# Design review: an antibody Fv against a yippee-like protein

The target is a yippee-like protein from Dinophyceae, or possibly one domain of it. The site is mostly loops, with a few strand residues.

Target sequence: MGRFFQRFYNDDEPVYCCAACGAHVAQYKDLLSTNFRGRTGNALLFNQVINVTAGPLEDSVMTTGLHTIRCLFCVVCEERVGWKYEVAFEEDQKYKEGRFILEEELLSSTVQGMN

Starting Fv: VH: QVQLQQSGADLVRPGASVKLSCTASGFDITYTAMHWVKQRPEQGLEWIGRINTGLGIKKYAPKFQDKATLTADTSSNTAYLQLSSLTSEDTAVYYCGRNIPKDSWGQGTTLTVSS VL: DIVMTQSQKLMSTSVGDRVSITCKASQIIGNRLAWYQQKPGQSPKPLIYLASIRNTGVPDRFTGSGSGTDFTLTINNVQSDDLADYFCLQMGGPYETFGAGTKLELK

Predicted structure:
């Protein structure tokens, strides 16, 4: 069995944390858009995330067309926190490729006072 | 509403195997780790392991490596704990749970191993 | 394995008292500690996670404190309904482990 390795953002920066276990998963400066929807409601698009493991490829039919994604899970507690876009099949959606969704209901803002 | 319904009490003979079930409603078991915990009468709690079907991984406490097998059927949203080569030390209540520090656990399944 | 030690197996108290239940980890686990309450015939009830955050519906007379290796569950103004077993759980290592439990009873 392995050991999990947890990275931390600097104390001075606003951060998003896994709601279940408090692990840092993203910082505000990497937030690209709040204009997304996930399975739990509002979702946030990020350029970078940390402390997550990606699951296998899945096809997903979204309101914006077909995508291939990987679900993202917290490395500490293994709760799903969002997904990574691998392929967007509609040309106007390709800006998402390689970027990360975290679902707002699956995050907390208790680290560094972000809410 | 999130609920975990566990299979009913079971009485089995030493040397046999048993498969205990935990059916989830209100969430998809592929989105989380499903944990199993053993409690012997008047004794403490022992973590058996977890299965995350979304990541395709399992993890067991070393004590249970050769005793327990965790599986799941995602089409029925059900996690399973199989116990092999039963002895009187396997007589216990077995609980399932997702995010176990926060969420309510299943109601428990009493297993009795008796000649 | 990370060993979780609850050095007090049984504690006697009176209604209205303040009680502190301790849990010590054999290795640093940060704040990855939870507390549970269990009454006879029931599943363990989650009380506190991340060492100090109360679960929904848990009265504020229950407080968790500590970090690293030394943790405390404090019950202020003990009520008869608080008589139960209390367990800690660590989730800071590769495998989860529980403390052996502390039974709280009336004098």
């Amino acid at each position: 069995m392995g050991r999990f390795f947890q990275r931390f953002y600097n104390d001075d920066e606003p951060v998003y944390c896994c709601a279940a276990c408090g692990a840092h998963v993203a910082q505000y400066k990497d937030l690209l858009s709040t204009n997304f929807r996930g399975r739990t409601g509002n979702a946030l698009l990020f350029n970078q995330v940390i402390n997550v493991t990606a699951g296998p490829l899945e096809d997903s039919v979204m309101t914006t067309g077909l995508h291939t994604i990987r679900c993202l899970f917290c490395v500490v507690c293994e709760e799903r926190v969002g997904w990574k876009y691998e392929v967007a099949f509609e040309e106007d959606q390709k800006y998402k490729e390689g970027r990360f969704i975290l679902e707002e209901e699956l995050l907390s803002s208790t680290v560094q006072g972000m809410n | 509403q999130v609920q975990l319904q566990q299979s009913g009490a079971d009485l089995v003979r030493p040397g046999a195997s048993v498969k205990l079930s935990c059916t989830a409603s209100g969430f998809d078991i592929t989105y989380t780790a499903m944990h199993w915990v053993k409690q012997r009468p008047e004794q403490g709690l022992e973590w058996i392991g977890r299965i995350n079907t979304g990541l395709g991984i399992k993890k067991y406490a070393p004590k249970f490596q050769d005793k327990a097998t965790l599986t799941a059927d995602t089409s029925s949203n059900t996690a399973y704990l199989q116990l092999s080569s039963l002895t009187s030390e396997d007589t216990a209540v077995y609980y399932c749970g997702r995010n176990i520090p926060k969420d309510s656990w299943g109601q428990g399944t009493t297993l009795t191993v008796s000649s | 394995d990370i060993v979780m030690t609850q050095s007090q197996k049984l504690m006697s108290t009176s209604v209205g008292d303040r009680v502190s239940i301790t849990c010590k980890a054999s290795q640093i686990i940060g704040n990855r500690l939870a507390w549970y309450q269990q009454k006879p015939g029931q599943s363990p009830k989650p009380l506190i996670y991340l060492a100090s955050i109360r679960n929904t519906g848990v009265p504020d007379r229950f407080t968790g404190s500590g970090s690293g290796t030394d943790f405390t569950l404090t019950i202020n103004n003990v009520q008869s309904d608080d008589l139960a077993d209390y367990f800690c759980l660590q989730m800071g290592g590769p495998y989860e482990t529980f403390g052996a439990g502390t039974k709280l009873e009336l004098k």

Numbering is sequential along each chain rather than by antibody convention. Binder residues are marked VH or VL, and unmarked residues are the target's. The site includes R3 and F4, the A19–A23 loop, R39, the strand residues T53 and F73, and the V75–R80 loop. All structures and binding effects here are computed estimates, untested by experiment. Each mutant is built on the best design so far, called the parent.

## The charged loops and their surroundings

The first mutant combines VH R50F/K102V with VL Y95L. VH R50 forms a salt bridge with E78, VH K102 grazes A19 and A20, and VL Y95 makes no lasting contact. The predicted interaction suffers greatly. No reliable pose emerges. Losing the charge pair with E78 is a plausible cause, though the changes are not tested separately.

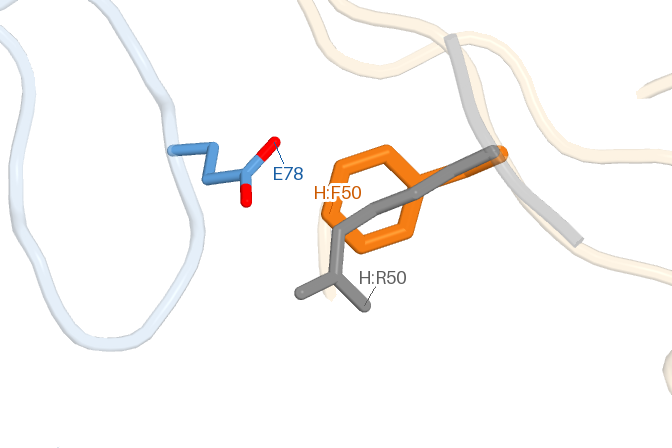
VH R50F laid onto the parent's pose near E78, with the old side chain gray, the new one orange and target residues blue. Here and below, any dashes link polar atoms that lie close in one sampled model; the text goes by what most predictions agree on, which may be fewer bonds.

VH T32S removes a methyl group from a CDR-H1 residue that hydrogen bonds to E79. Modeling suggests that the binder retains about the same affinity, and the parent stays. Serine makes the same bond, so the methyl appears to add little.

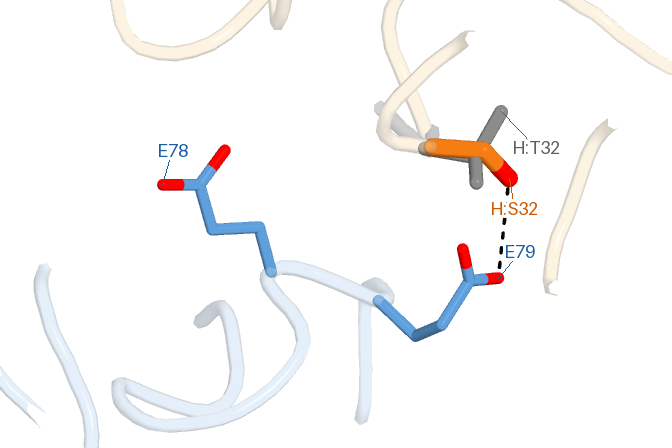
VH T32S beside target residues E78 and E79.

VH L55G comes with VL L50R/Y95W. VH L55 rests against T53 and F73, VL L50 rests against C21 and G22, and VL Y95 has no regular partner. One would expect this mutant to bind far more weakly than the parent. It cannot be placed with confidence. Replacing one leucine with glycine and another with a charged residue may undo two nonpolar contacts at once.

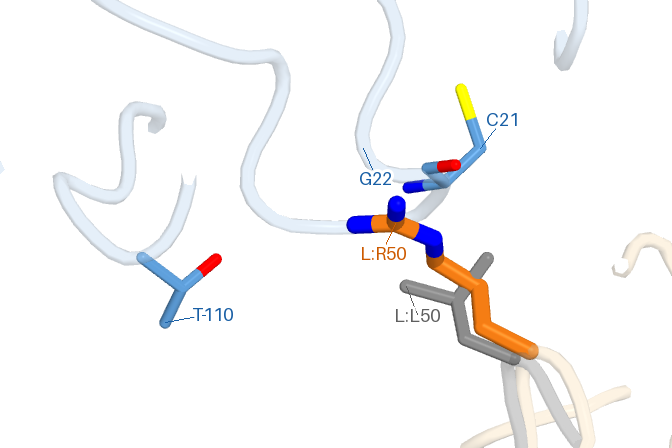
VL L50R laid onto the parent's pose, with C21, G22 and T110.

VH Y31D/G54A alters CDR-H1 and CDR-H2. The tyrosine lies against R39 and R80 and hydrogen bonds to R39, while the glycine only brushes G55, P56 and F73. The modeled interaction benefits, and this mutant becomes the parent. VH D31 forms salt bridges with both arginines and keeps the backbone bond to R80. VH A54 meets F73, and VH A33 gains a backbone hydrogen bond to E79. A carboxylate suits the basic pair and a methyl suits the aromatic ring, so either change could contribute.

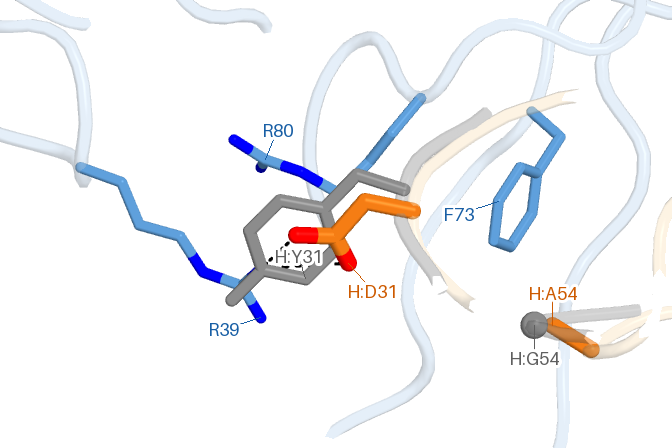
VH Y31D/G54A with R39, F73 and R80.

VH N99H is combined with VL R32N/P94E. In the parent, VH N99 contacts E79, VL P94 contacts R3, and VL R32 hydrogen bonds to Q6 and the C21 backbone. Modeling suggests a large loss of affinity. The pose is uncertain, but asparagine may be too short to reach the arginine's partners.

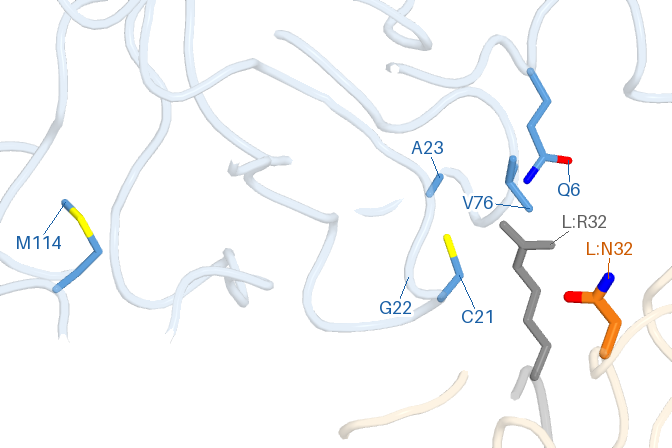
VL R32N with Q6, C21, G22, A23 and V76.

VH N52L is paired with VL G93F. The CDR-H2 asparagine sits against E78 and hydrogen bonds to its backbone, while the CDR-L3 glycine just reaches R3. One would expect much weaker binding than the parent's. There is no dependable pose to inspect. Leucine cannot make a side-chain hydrogen bond, and phenylalanine may crowd its loop.

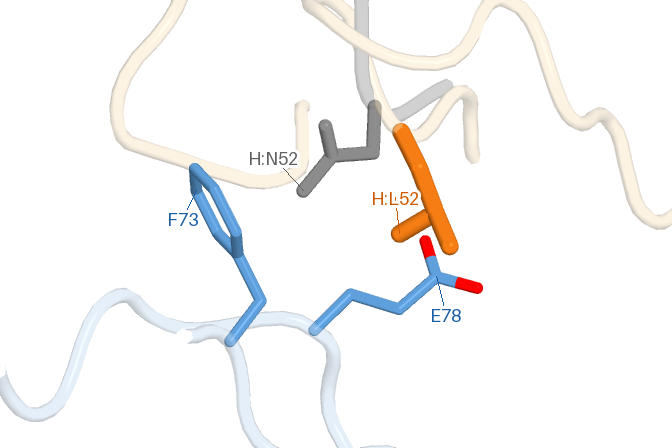
VH N52L laid onto the parent's pose, near F73 and E78.

## The CDR3 loops and the strand patch

VH N99A joins VL G30R/P94V. VH N99 touches E79 and VL P94 touches R3, whereas VL G30 has no consistent contact. The computed interaction suffers. VH A99 still touches E79, VL R30 reaches F8, VL V94 lies against F4, and VH P101 picks up A20. These added contacts do not explain the decline.

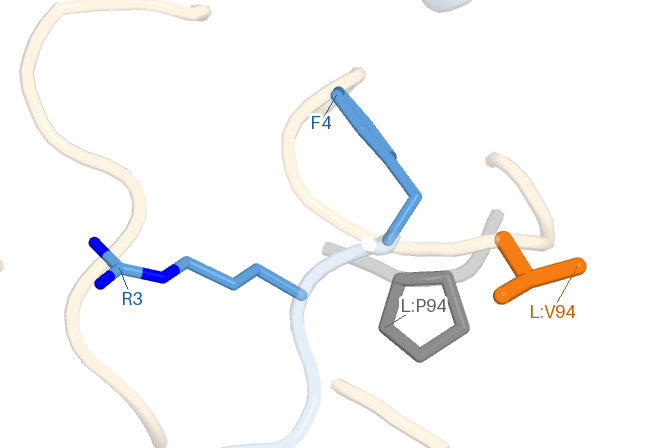
VL P94V beside R3 and F4.

VH L55F puts an aromatic ring in place of the leucine lying on T53 and F73. Modeling suggests that the binder loses much of its affinity. No convincing pose remains. Since this change stands alone, the position appears sensitive to shape, and a larger, more rigid side chain probably fits poorly against the strands.

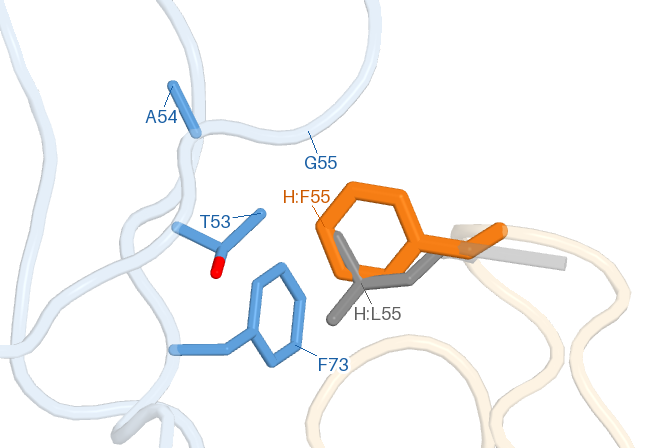
VH L55F with target residues T53, A54, G55 and F73.

VL Y95P replaces a CDR-L3 tyrosine that has no sustained contact with the target. One would expect the mutant to bind more tightly, and it becomes the parent. Proline makes no sustained contact either, so the gain seems indirect. It may restrain the loop next to VL P94 in a useful shape.

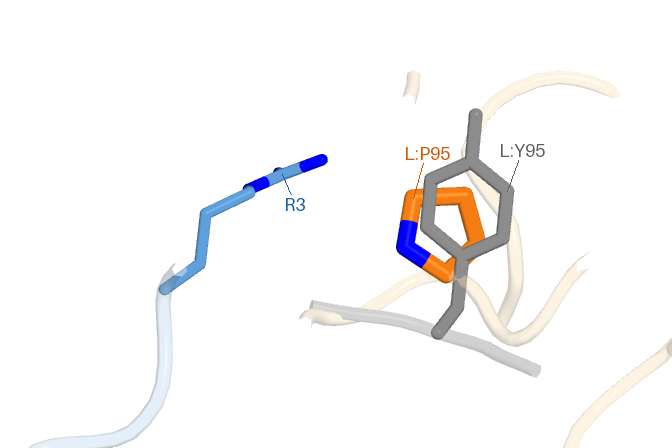
VL Y95P near target residue R3.

VH N99D comes with VL G92Y. The asparagine lies against E79, and the glycine skims R3 and F4. The predicted interaction suffers badly. No pose is well defined. Aspartate could be repelled by E79, and tyrosine may not fit where glycine does.

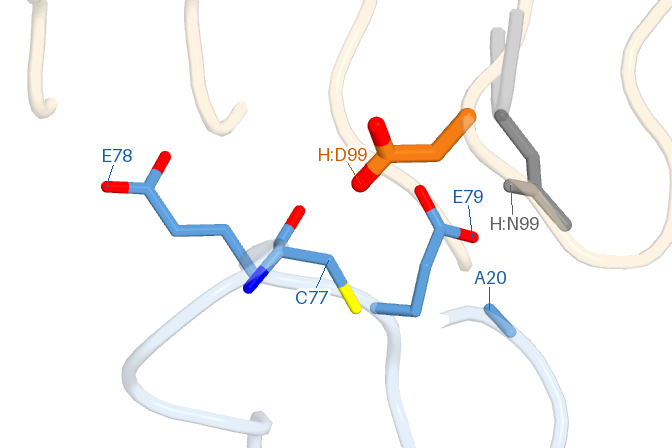
VH N99D laid onto the parent's pose, with A20, C77, E78 and E79.

VH N99R/P101N is combined with VL E96S. Of the old residues, only VH N99 holds a steady contact, with E79. Modeling suggests that the binder gains affinity, and all three changes carry forward. VH R99 spans A20 and E79, and VH N101 hydrogen bonds to the A20 backbone, although VL L50 loses G22. VL S96 has no regular partner. Adding a positive charge and removing a negative one may suit the target's glutamates, but the new hydrogen bond could matter too.

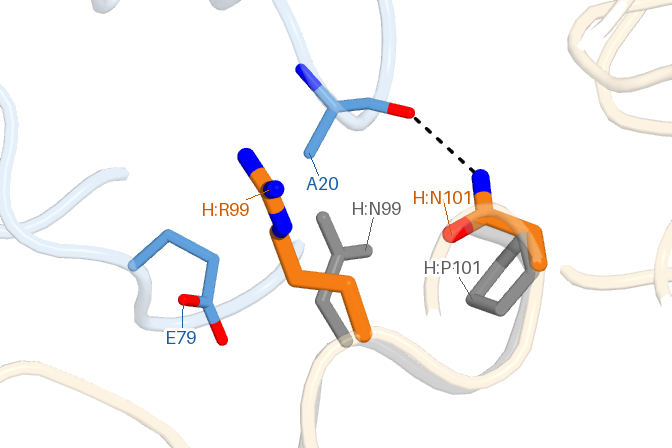
VH N99R/P101N with A20 and E79.

VH L55V shortens the side chain on T53 and F73, while VL I29P alters a CDR-L1 residue with no lasting contact. One would expect weaker binding than the parent's. Valine keeps both partners and proline gains none, so the contacts offer no explanation. Valine may fit less snugly, or proline may distort its loop.

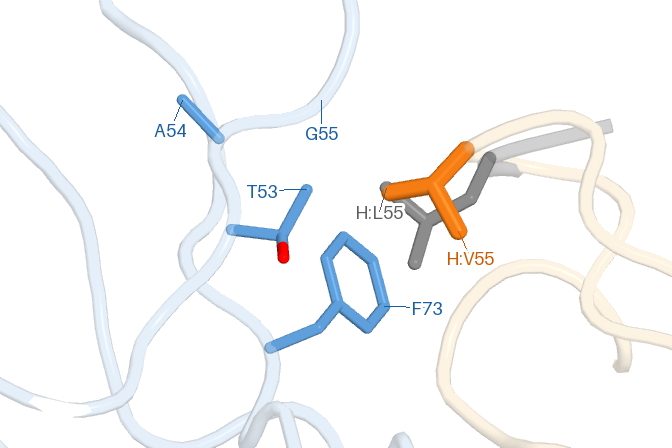
VH L55V with target residues T53, A54, G55 and F73.

## Around the A19–A23 and V75–R80 loops

VH D31W is paired with VL R32W. The aspartate bridges to R39 and R80, and the arginine hydrogen bonds to Q6 and the C21 backbone. The modeled interaction suffers severely. VH W31 keeps the packing and backbone bond with R80 but loses both salt bridges. VL W32 lies against C21, A23 and V76 without the hydrogen bonds, and VL P94 loses contact with F4. Nonpolar bulk seems a poor substitute for these polar links.

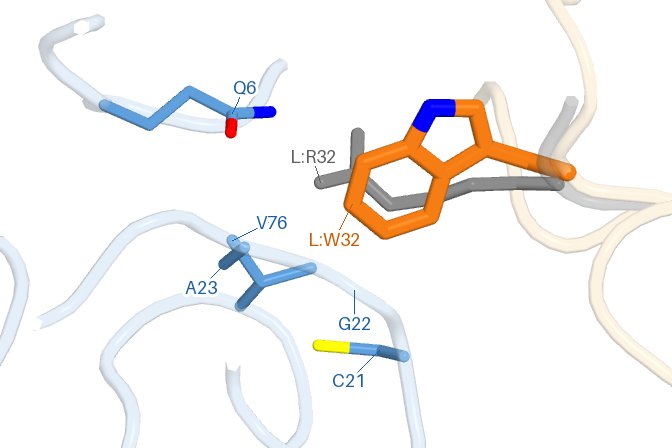
VL R32W with Q6, C21, G22, A23 and V76.

VH R98I accompanies VL G30A. The arginine only grazes E79, and the glycine has no stable partner. Modeling suggests that the binder loses affinity. Neither new residue engages the target steadily, and VH R99 even gains a salt bridge to E79, so the contacts leave the loss unexplained. VH R98 may support the shape of CDR-H3 or supply useful positive charge.

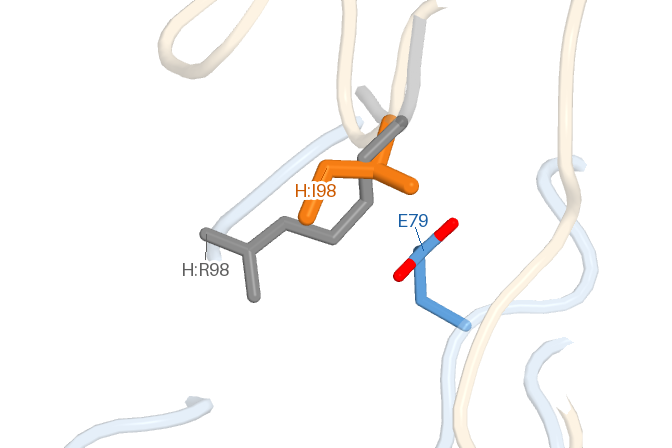
VH R98I near target residue E79.

VH N101D comes with VL L50P. The asparagine hydrogen bonds to the A20 backbone, and the CDR-L2 leucine rests on C21. One would expect far weaker binding than the parent's. VH D101 scarcely reaches A20, and VL P50 loses the leucine's contact. Farther away, the bonds from VH A33 to E79, VH R50 to V76 and VH K59 to E78 disappear. This spread suggests that the Fv sits differently on the target.

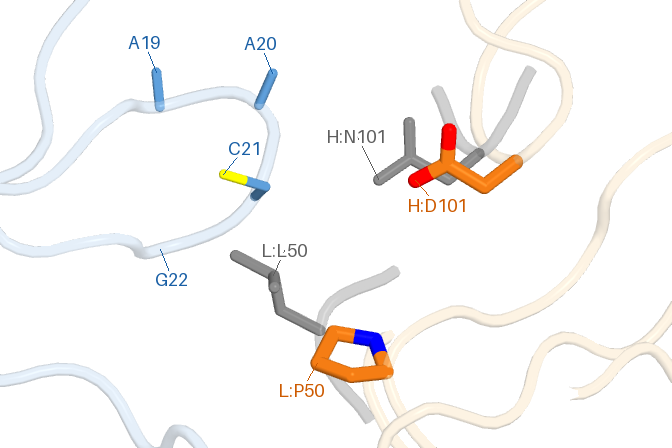
VL L50P and VH N101D with A19, A20, C21 and G22.

VH K102W is combined with VL N31D. The lysine lies against A20, while the asparagine makes no consistent contact. The predicted interaction benefits, and this mutant becomes the parent. Neither new side chain holds a contact, but their neighbors shift. VH R99 forms a salt bridge with E79 and VH I100 settles against F4 and C77, while the hydrogen bonds from VH N101 to A20 and VL R32 to Q6 are lost. The gain may come from a repositioned CDR-H3, with neither change tested alone.

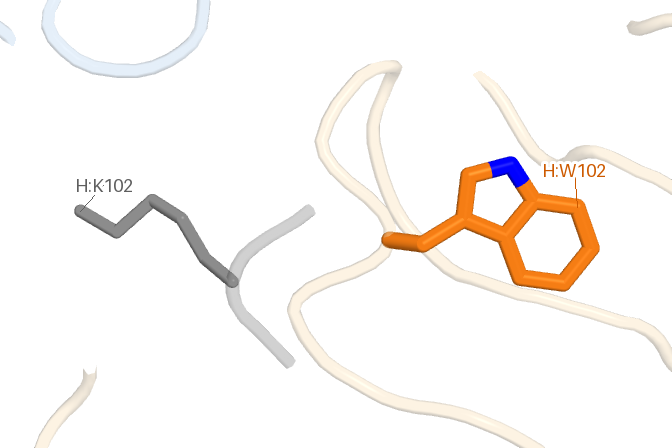
VH K102W, with the previous binder laid onto the new pose and no target residue close enough to draw.

VH A33G/K59R changes an alanine whose backbone bonds to E79 and a lysine that forms a salt bridge with E78. Modeling suggests a steep loss of affinity. Both interactions survive, but the packing rearranges. VH L55 and VH I57 replace VH R50 and VH N52 in packing against E78, VH L55 leaves T53, and VH I100 reaches A20. Glycine's flexibility or arginine's bulk may disturb the seating of CDR-H2.

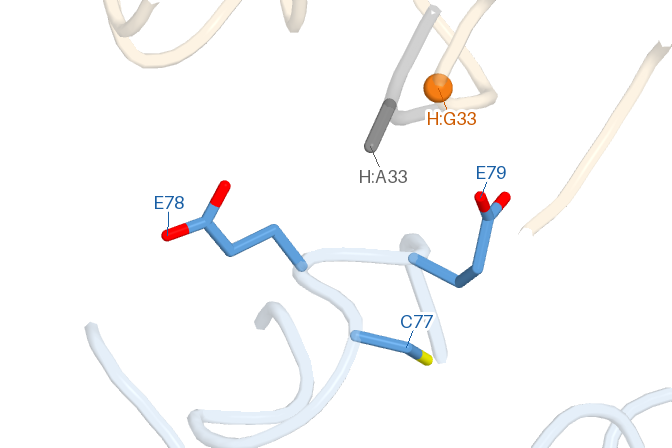
VH A33G with C77, E78 and E79.

## The interface as a whole

The best design carries VH Y31D/G54A/N99R/P101N/K102W and VL N31D/Y95P/E96S. It is predicted to bind far better than the starting Fv, and its interface is modeled with confidence.

Final Fv: VH: QVQLQQSGADLVRPGASVKLSCTASGFDITDTAMHWVKQRPEQGLEWIGRINTALGIKKYAPKFQDKATLTADTSSNTAYLQLSSLTSEDTAVYYCGRRINWDSWGQGTTLTVSS VL: DIVMTQSQKLMSTSVGDRVSITCKASQIIGDRLAWYQQKPGQSPKPLIYLASIRNTGVPDRFTGSGSGTDFTLTINNVQSDDLADYFCLQMGGPPSTFGAGTKLELK

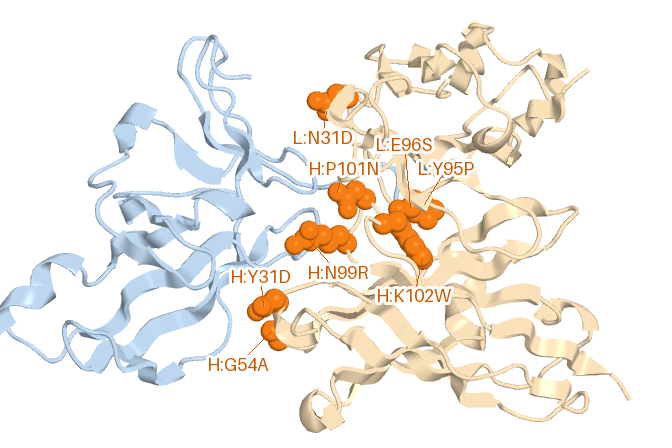
The final complex, with the target pale blue, the binder pale orange and side chains that differ from the start as orange spheres.

The predictions favor a binder that matches the target's charges, mainly through VH. An acidic side chain at VH 31 pairs with R39 and R80. Basic side chains meet the glutamates, with VH R50 and VH K59 on E78 and VH R99 on E79. Hydrogen bonds complete this region: the VH A33 backbone and a small hydroxyl residue at VH 32, either threonine or serine, serve E79, and VH N52 serves the E78 backbone.

Around these charges, the models favor modest nonpolar side chains. VH A54 and VH L55 cover the strand patch, VH I100 lies on F4, C21 and C77, VL L50 on C21 and G22, and VL P94 on R3 and F4. VL R32 adds a long hydrogen bond donor for the C21 and G22 backbone. Positions without direct contact also count, as proline at VL 95 shows.

The clearest change to avoid is phenylalanine at VH 55, which is strongly disfavored on its own. Less certainly, because the changes come in groups, the predictions argue against trading salt bridges or hydrogen bonds for hydrophobic bulk, placing aspartate at VH 99 or VH 101, putting aromatics in place of the CDR-L3 glycines, and replacing VL L50 with arginine or proline.